A nanobody against a GIY-YIG domain-containing protein

The starting design is a 123-residue nanobody modelled against the strands, and the neighbouring loops and helices, of a GIY-YIG domain-containing protein from Gammaproteobacteria. All structures and outcomes here are computed, with no experiment behind them.

Target: MQTTEDCWFLYMVRTASGALYTGITTDVARRFLQHQQGTGAKALRGKGPLTLVFQCPAGDRSRASKLEYRLKQQPRADKLRLVEQQPDNLLLWLTGQP

Starting design: EVQLLESGGGEVQPGGSLRLSCAASGFTVSDAQMSWYRQAPGKQREWVSTIGRSGETYYAESVKGRFTISRDNAKNTLYLQMSSLRAEDTAVYYCAKFRGVPGIGIGGGGNYWGQGTLVTVKP

Here is the predicted structure of the unmutated complex.
Amino acid sequence: MQTTEDCWFLYMVRTASGALYTGITTDVARRFLQHQQGTGAKALRGKGPLTLVFQCPAGDRSRASKLEYRLKQQPRADKLRLVEQQPDNLLLWLTGQP
Amino acid sequence: EVQLLESGGGEVQPGGSLRLSCAASGFTVSDAQMSWYRQAPGKQREWVSTIGRSGETYYAESVKGRFTISRDNAKNTLYLQMSSLRAEDTAVYYCAKFRGVPGIGIGGGGNYWGQGTLVTVKP
């Protein structure tokens, strides 16, 4: 089976109220613009101004999806810490680094 | 105050090599997530490579093994060493700095971008 060459990114958006949204995409700039314009995720509509607060390369779609699922399971306090720390390696951050 | 100035683009034969440079000012390159992107004519901008603050590097599958991202902290400069160039690598290459966490009400977010430098791989 042929392998896609697309790189997926994990990203996070902060709403005007401070809520955090996690997503994956192959083009963060385009997807964020869709959210800003109200044509992206339903959960973000009307929640502007929106701020892109985290992005990182996440590999192929399968790996990106697993990272997305794991990040979504984190408590809000941990997601806020992620945004503050801006880790280079999301997988390591999620598993608790040495 | 953040400025990014790319250079080093040009015409090259297939299989050739080029090194792109991105001179940075207004911040220290080792303190930021830095990336290269490219945009071919008529196509959307696509990610090429990233170097994290710790120095860890990441590459798009299409360039892995052929391109190397690096930085020189003394010159405050980001590099992209390109080798084994192919026609599909023809694009304007952009240096990018992730803005980090902006303050409340700023909006937007994302990257600061340079002006781009054109790489043409001749057929």

Numbering is sequential along each chain, not an antibody scheme. The binder's CDR3 residue F98 lies on the target strand V53 to Q55, while CDR1's Q33 hydrogen-bonds to that strand's backbone. Framework W47 covers target C7 and F9, and CDR2 reaches target P57 and D88. Each mutant is compared with the parent sequence, the best design so far.

Does predicted binding rise after F98M?

Result: No, it falls. Phenylalanine rests on target V53, F54 and Q55, whereas the methionine mutant cannot be placed reliably. A flexible chain may be a poor substitute for a flat ring on this strand.

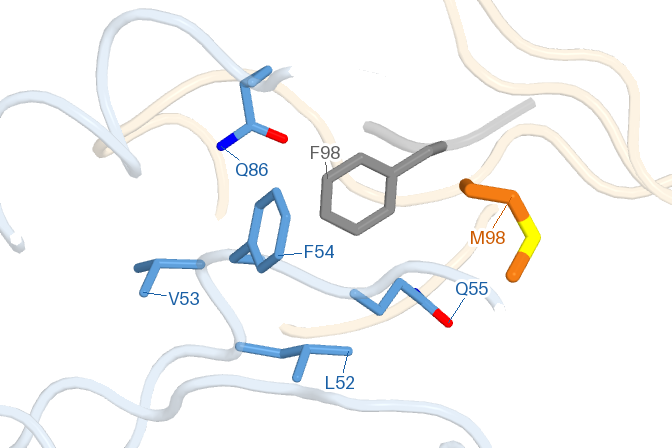
F98M, with the old side chain gray, the new one orange, and target L52 to Q55 and Q86 blue. These views use one predicted model apiece and draw its polar contacts as dashes; some don't hold up in repeat predictions, and the text doesn't count them.

Is S54G/Y58G/F98V/G107A predicted to enhance affinity, reduce it or leave it unchanged?

Result: It reduces predicted affinity. In the parent sequence, S54 hydrogen-bonds to target D88, Y58 meets target P57, F98 covers the strand and G107 grazes target L50 and T51. The mutant has no dependable pose, and no single mutation can be blamed.

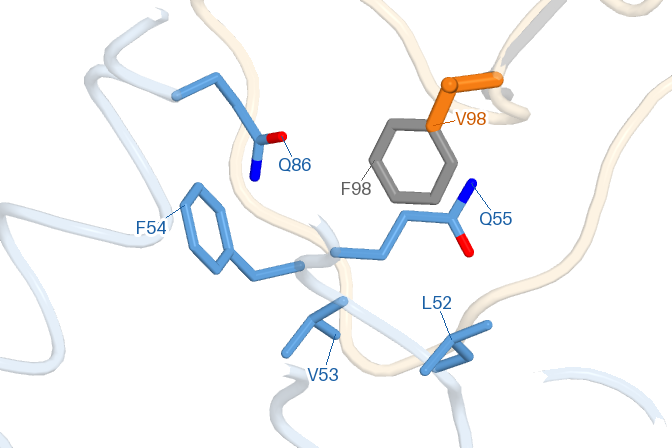
F98V, with the mutant overlaid on the earlier pose, beside target L52 to Q55 and Q86.

Does T50Y retain, exceed or fall short of the parent sequence's predicted binding?

Result: It far exceeds it, and T50Y is carried forward. This CDR2 threonine only brushes target P57, while tyrosine packs against both F9 and P57. The larger side chain probably fills a hydrophobic gap, outweighing the packing that binder R53 loses on target Q86.

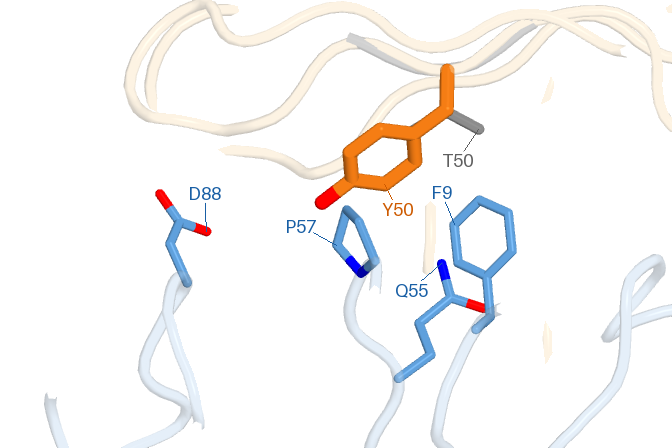
T50Y, with the old binder overlaid on the new pose, beside target F9, Q55, P57 and D88.

Claim: N111Y makes a better predicted binder than the parent sequence. Agree or disagree?

Result: Agree, it is predicted to bind far better, and N111Y is kept. The CDR3 asparagine hardly reaches target A29. Tyrosine lies against A29, L52 and Q55 and hydrogen-bonds to Q55, and binder Q33 gains a hydrogen bond to that residue too. Bridging the target's helix and strand plausibly explains the gain.

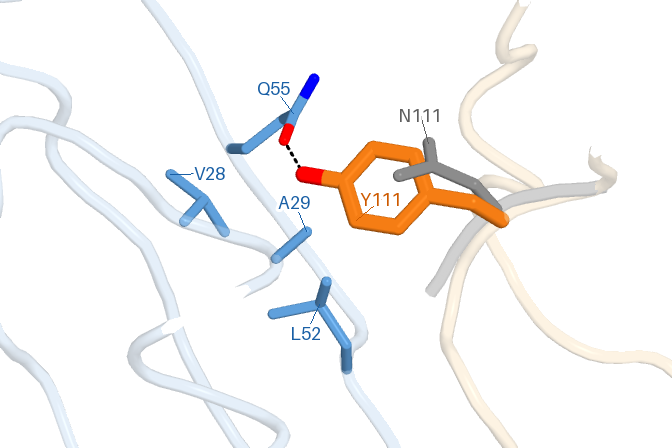
N111Y beside target V28, A29, L52 and Q55.

Does modelled binding rise after I106G?

Result: No, it stays about flat. This CDR3 isoleucine only skims target T51, and glycine makes no lasting contact, so the side chain seems to contribute little.

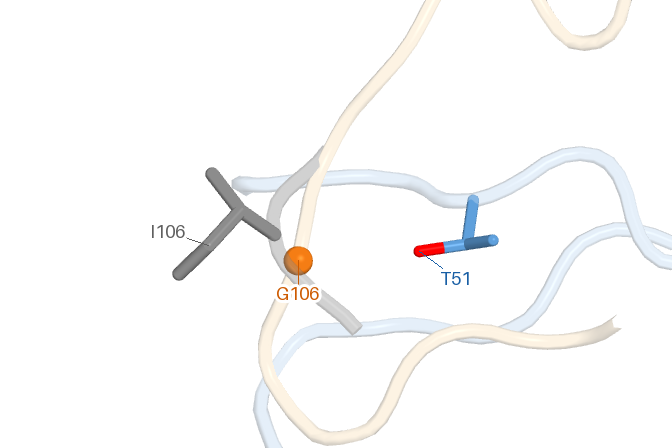
I106G beside target T51.

Is I106A computed to be affinity-enhancing, affinity-reducing or affinity-neutral?

Result: Roughly neutral. Alanine also gives up the faint touch on target T51, supporting the view that this contact is dispensable. The parent sequence keeps I106.

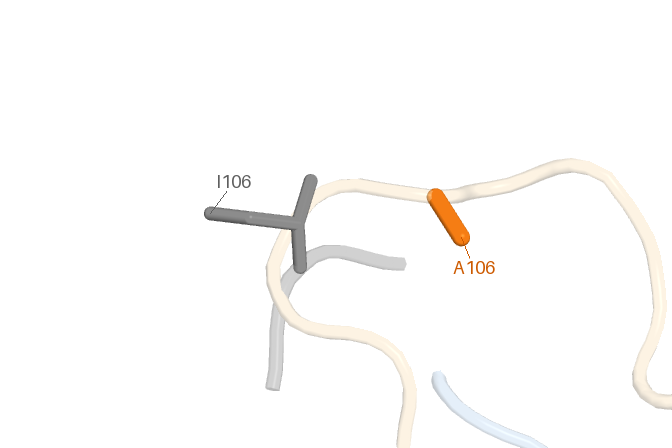
I106A, with the old binder overlaid on the new pose and no target residue near enough to draw.

Does F98I match, exceed or fall short of the parent sequence's expected binding?

Result: It falls far short. Isoleucine still meets target L52 and Q55 but loses F54, and binder P102 comes away from target T51. Hydrophobicity alone appears insufficient here; the ring's reach and shape probably matter.

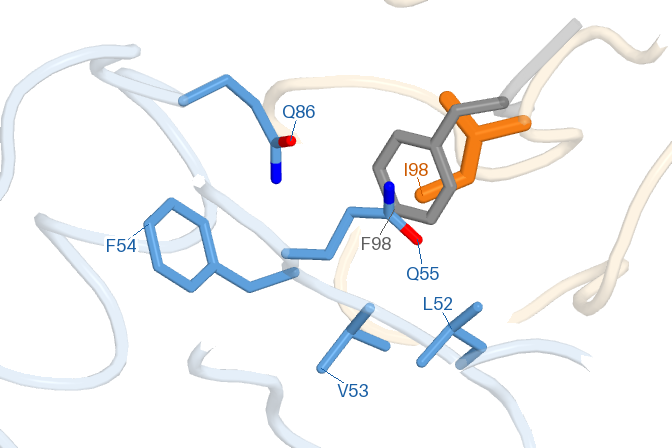
F98I beside target L52 to Q55 and Q86.

Claim: V101R improves predicted binding. Agree or disagree?

Result: Disagree; it is about equal. Valine in CDR3 sits against target V83 and Q86, whereas arginine leans on E84 and forms a salt bridge with it. The new pairing seems only to repay the lost packing.

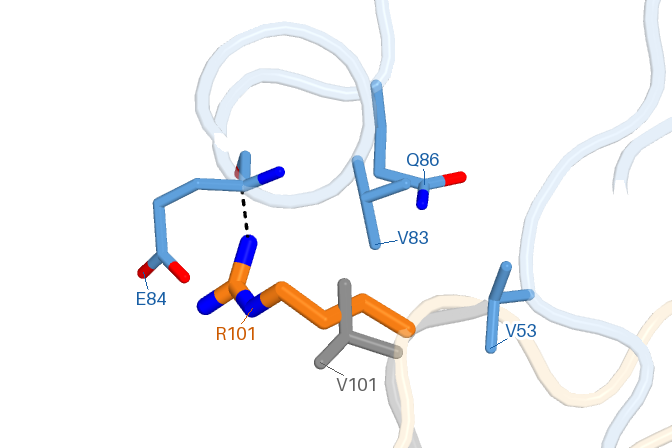
V101R beside target V53, V83, E84 and Q86.

Is binding predicted to rise after S54R?

Result: No, it stays about level. The CDR2 serine now has only marginal contact with target D88, and arginine adds packing and a salt bridge there. The cost of desolvating the charges and ordering a long side chain may cancel the benefit.

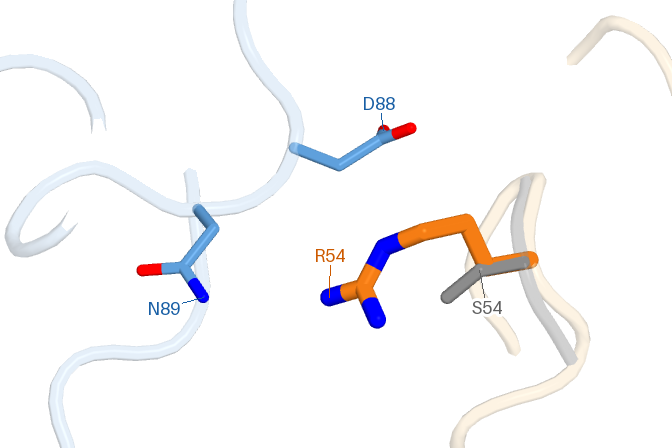
S54R beside target D88 and N89.

Does Y50L enhance, reduce or preserve predicted affinity?

Result: It roughly preserves it, and tyrosine stays. Leucine holds target F9 but releases P57, while binder P102 shifts from target T51 to Q86. Covering F9 may be this position's main job, which an aliphatic side chain can also do.

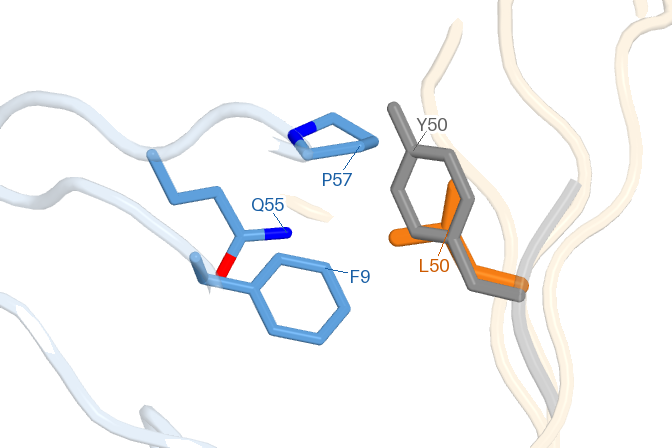
Y50L beside target F9, Q55 and P57.

Does V101P/P102G/G105A/Y111F retain, exceed or fall short of the parent sequence's modelled binding?

Result: It exceeds it, and all four CDR3 mutations are carried forward. P101 keeps valine's contacts with target V83 and Q86 and adds V53. G102 loses proline's packing on target T51, and A105 loses glycine's slight touch on target R14. F111 keeps target A29, L52 and Q55 and adds V28, although the hydrogen bonds gained with N111Y disappear. Broader nonpolar packing may explain the improvement, but no mutation can be credited alone.

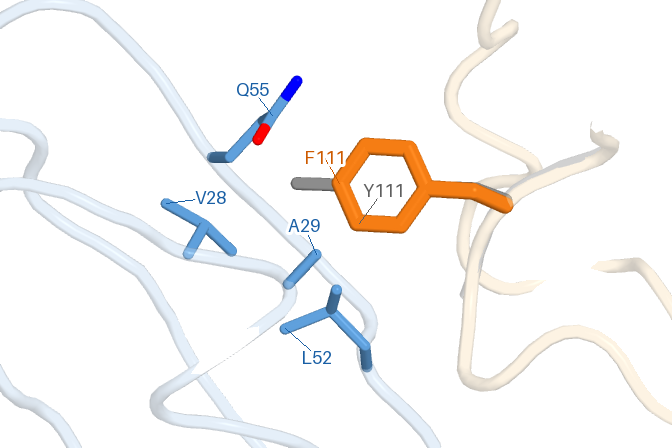
Y111F beside target V28, A29, L52 and Q55.

Claim: Y50I is predicted to bind better than the parent sequence. Agree or disagree?

Result: Disagree; the two are about equal. Like leucine, isoleucine keeps target F9 and loses P57, again suggesting that F9 matters more. Binder Q33 and S54 gain hydrogen bonds to target Q55 and D88, respectively, and binder E61 moves away from the like-charged target D6, without net benefit.

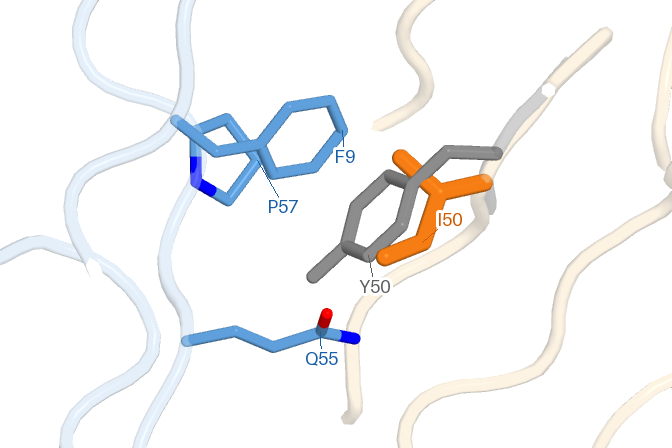
Y50I beside target F9, Q55 and P57.

Does computed binding rise after Q33W/Y50T/I104S/A105G?

Result: No, it falls. W33 trades glutamine's packing and backbone hydrogen bond at target Q55 for contact with C56, P57 and D88, and binder F111 also loses Q55. T50 leaves target P57 and scarcely reaches F9. Binder positions 104 and 105 have no stable contact before or after. The losses at either 33 or 50 could be responsible.

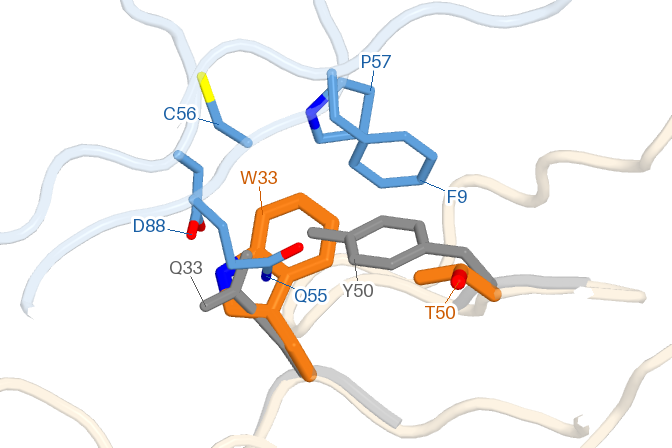
Q33W and Y50T beside target F9, Q55, C56, P57 and D88.

Is Y50T alone predicted to be affinity-enhancing, affinity-reducing or affinity-neutral?

Result: It reduces predicted affinity. Threonine gives up target P57 and only grazes F9. Elsewhere, binder R53 shifts its packing from target D88 to Q86, and binder Q33, S54 and E61 change as they do with Y50I. Since leucine and isoleucine lose P57 without penalty, poor coverage of F9 by this small polar residue is the likely cause.

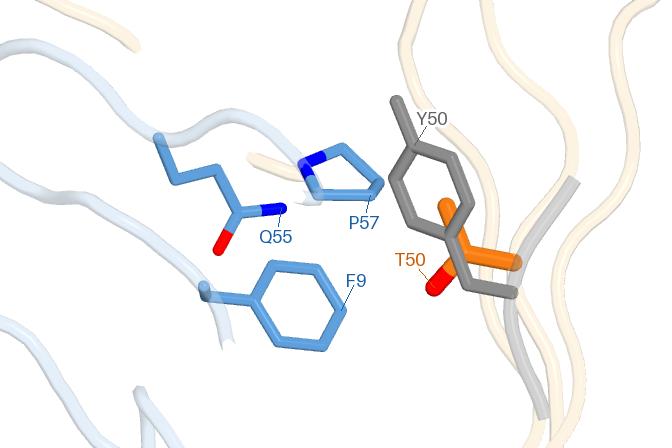
Y50T beside target F9, Q55 and P57.

Does Y59R retain, exceed or fall short of the parent sequence's predicted binding?

Result: It roughly retains it. Tyrosine and arginine alike make only glancing contact with target C7, so this CDR2 position appears peripheral.

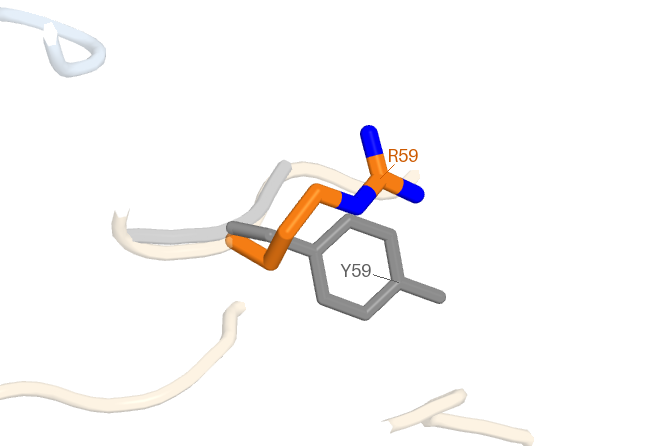
Y59R, with no target residue near enough to draw.

Claim: G110L gives a better modelled binder. Agree or disagree?

Result: Disagree; it is predicted to bind far worse. Leucine packs against target F32 and L52, which the CDR3 glycine merely brushes, but binder Q33 loses its packing on target Q55 and binder F111 loses target V28. The added bulk may displace these residues, or the loop may need glycine's backbone freedom.

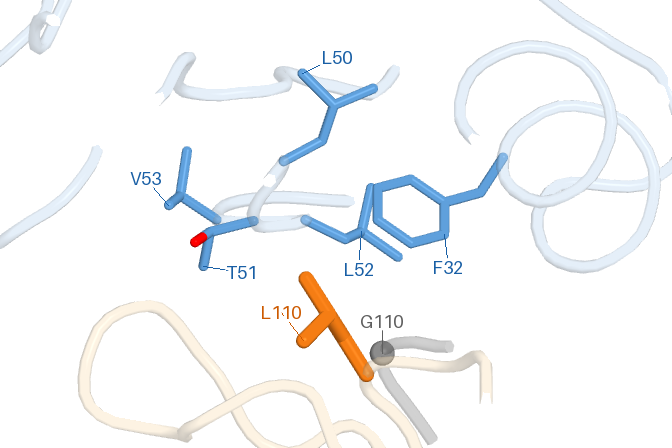
G110L beside target F32 and L50 to V53.

Is binding expected to rise after Y58F?

Result: No, it stays about the same. Either ring at this CDR2 position rests on target C7 and P57, suggesting that the hydroxyl adds little.

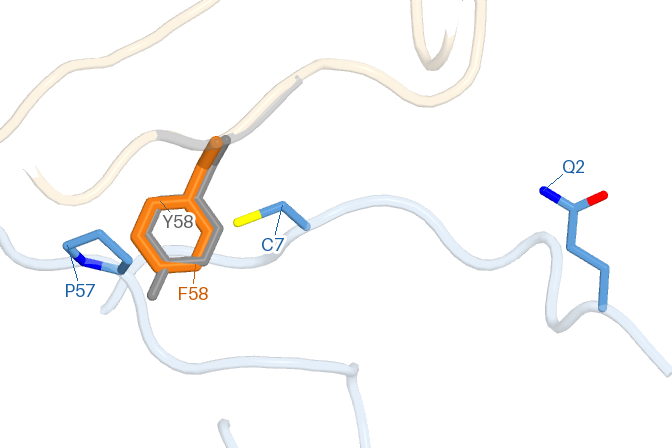
Y58F beside target Q2, C7 and P57.

Does F98A enhance, reduce or preserve computed affinity?

Result: It reduces it. Phenylalanine spans target L52 to Q55, whereas alanine just reaches Q55. Binder R53 and F111 also lose their packing on target D88 and Q55, respectively, so the ring probably steadies the wider interface as well as covering the strand.

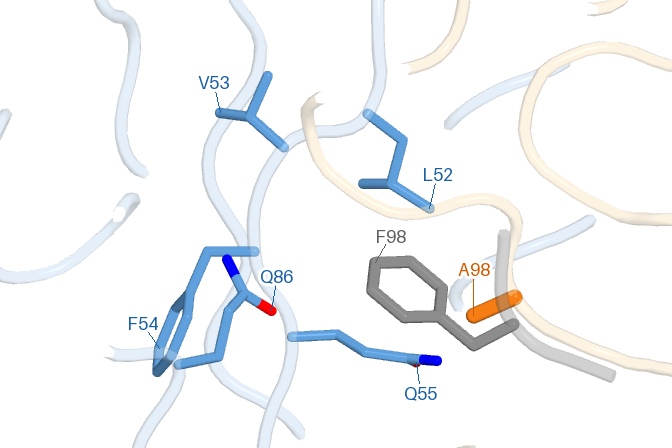
F98A beside target L52 to Q55 and Q86.

The best design overall is the V101P/P102G/G105A/Y111F mutant, which differs from the start by T50Y/V101P/P102G/G105A/N111F. It is predicted to bind far better than the start, and its interface is modelled with confidence.

Final design: EVQLLESGGGEVQPGGSLRLSCAASGFTVSDAQMSWYRQAPGKQREWVSYIGRSGETYYAESVKGRFTISRDNAKNTLYLQMSSLRAEDTAVYYCAKFRGPGGIAIGGGGFYWGQGTLVTVKP

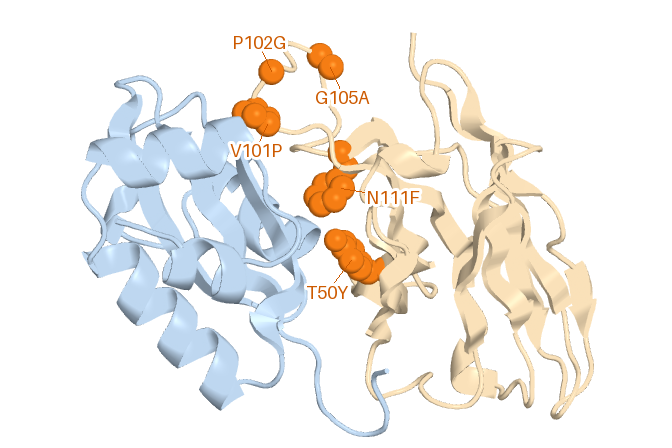
The final complex, with the target pale blue, the binder pale orange and side chains that differ from the start as orange spheres.

The predictions favor a binder that covers the target's L52 to Q55 strand and the nonpolar patches around it. They prefer phenylalanine at binder position 98, on the strand itself, and an aromatic ring at 111, between the strand and the helix bearing target V28 and A29. Position 50 needs a sizeable hydrophobic side chain against target F9, with tyrosine, leucine and isoleucine about equal. In support, the best design has W47 on target C7 and F9, a ring at 58 on target C7 and P57, Q33 bonded to the strand's backbone, and P101 on target V53, V83 and Q86.

The predictions argue against replacing binder F98 with a smaller or nonaromatic residue, placing threonine at 50, or exchanging G110 for bulky leucine. New salt bridges to target E84 or D88 bring no clear predicted gain, nor do the mutations tried at binder positions 59 and 106.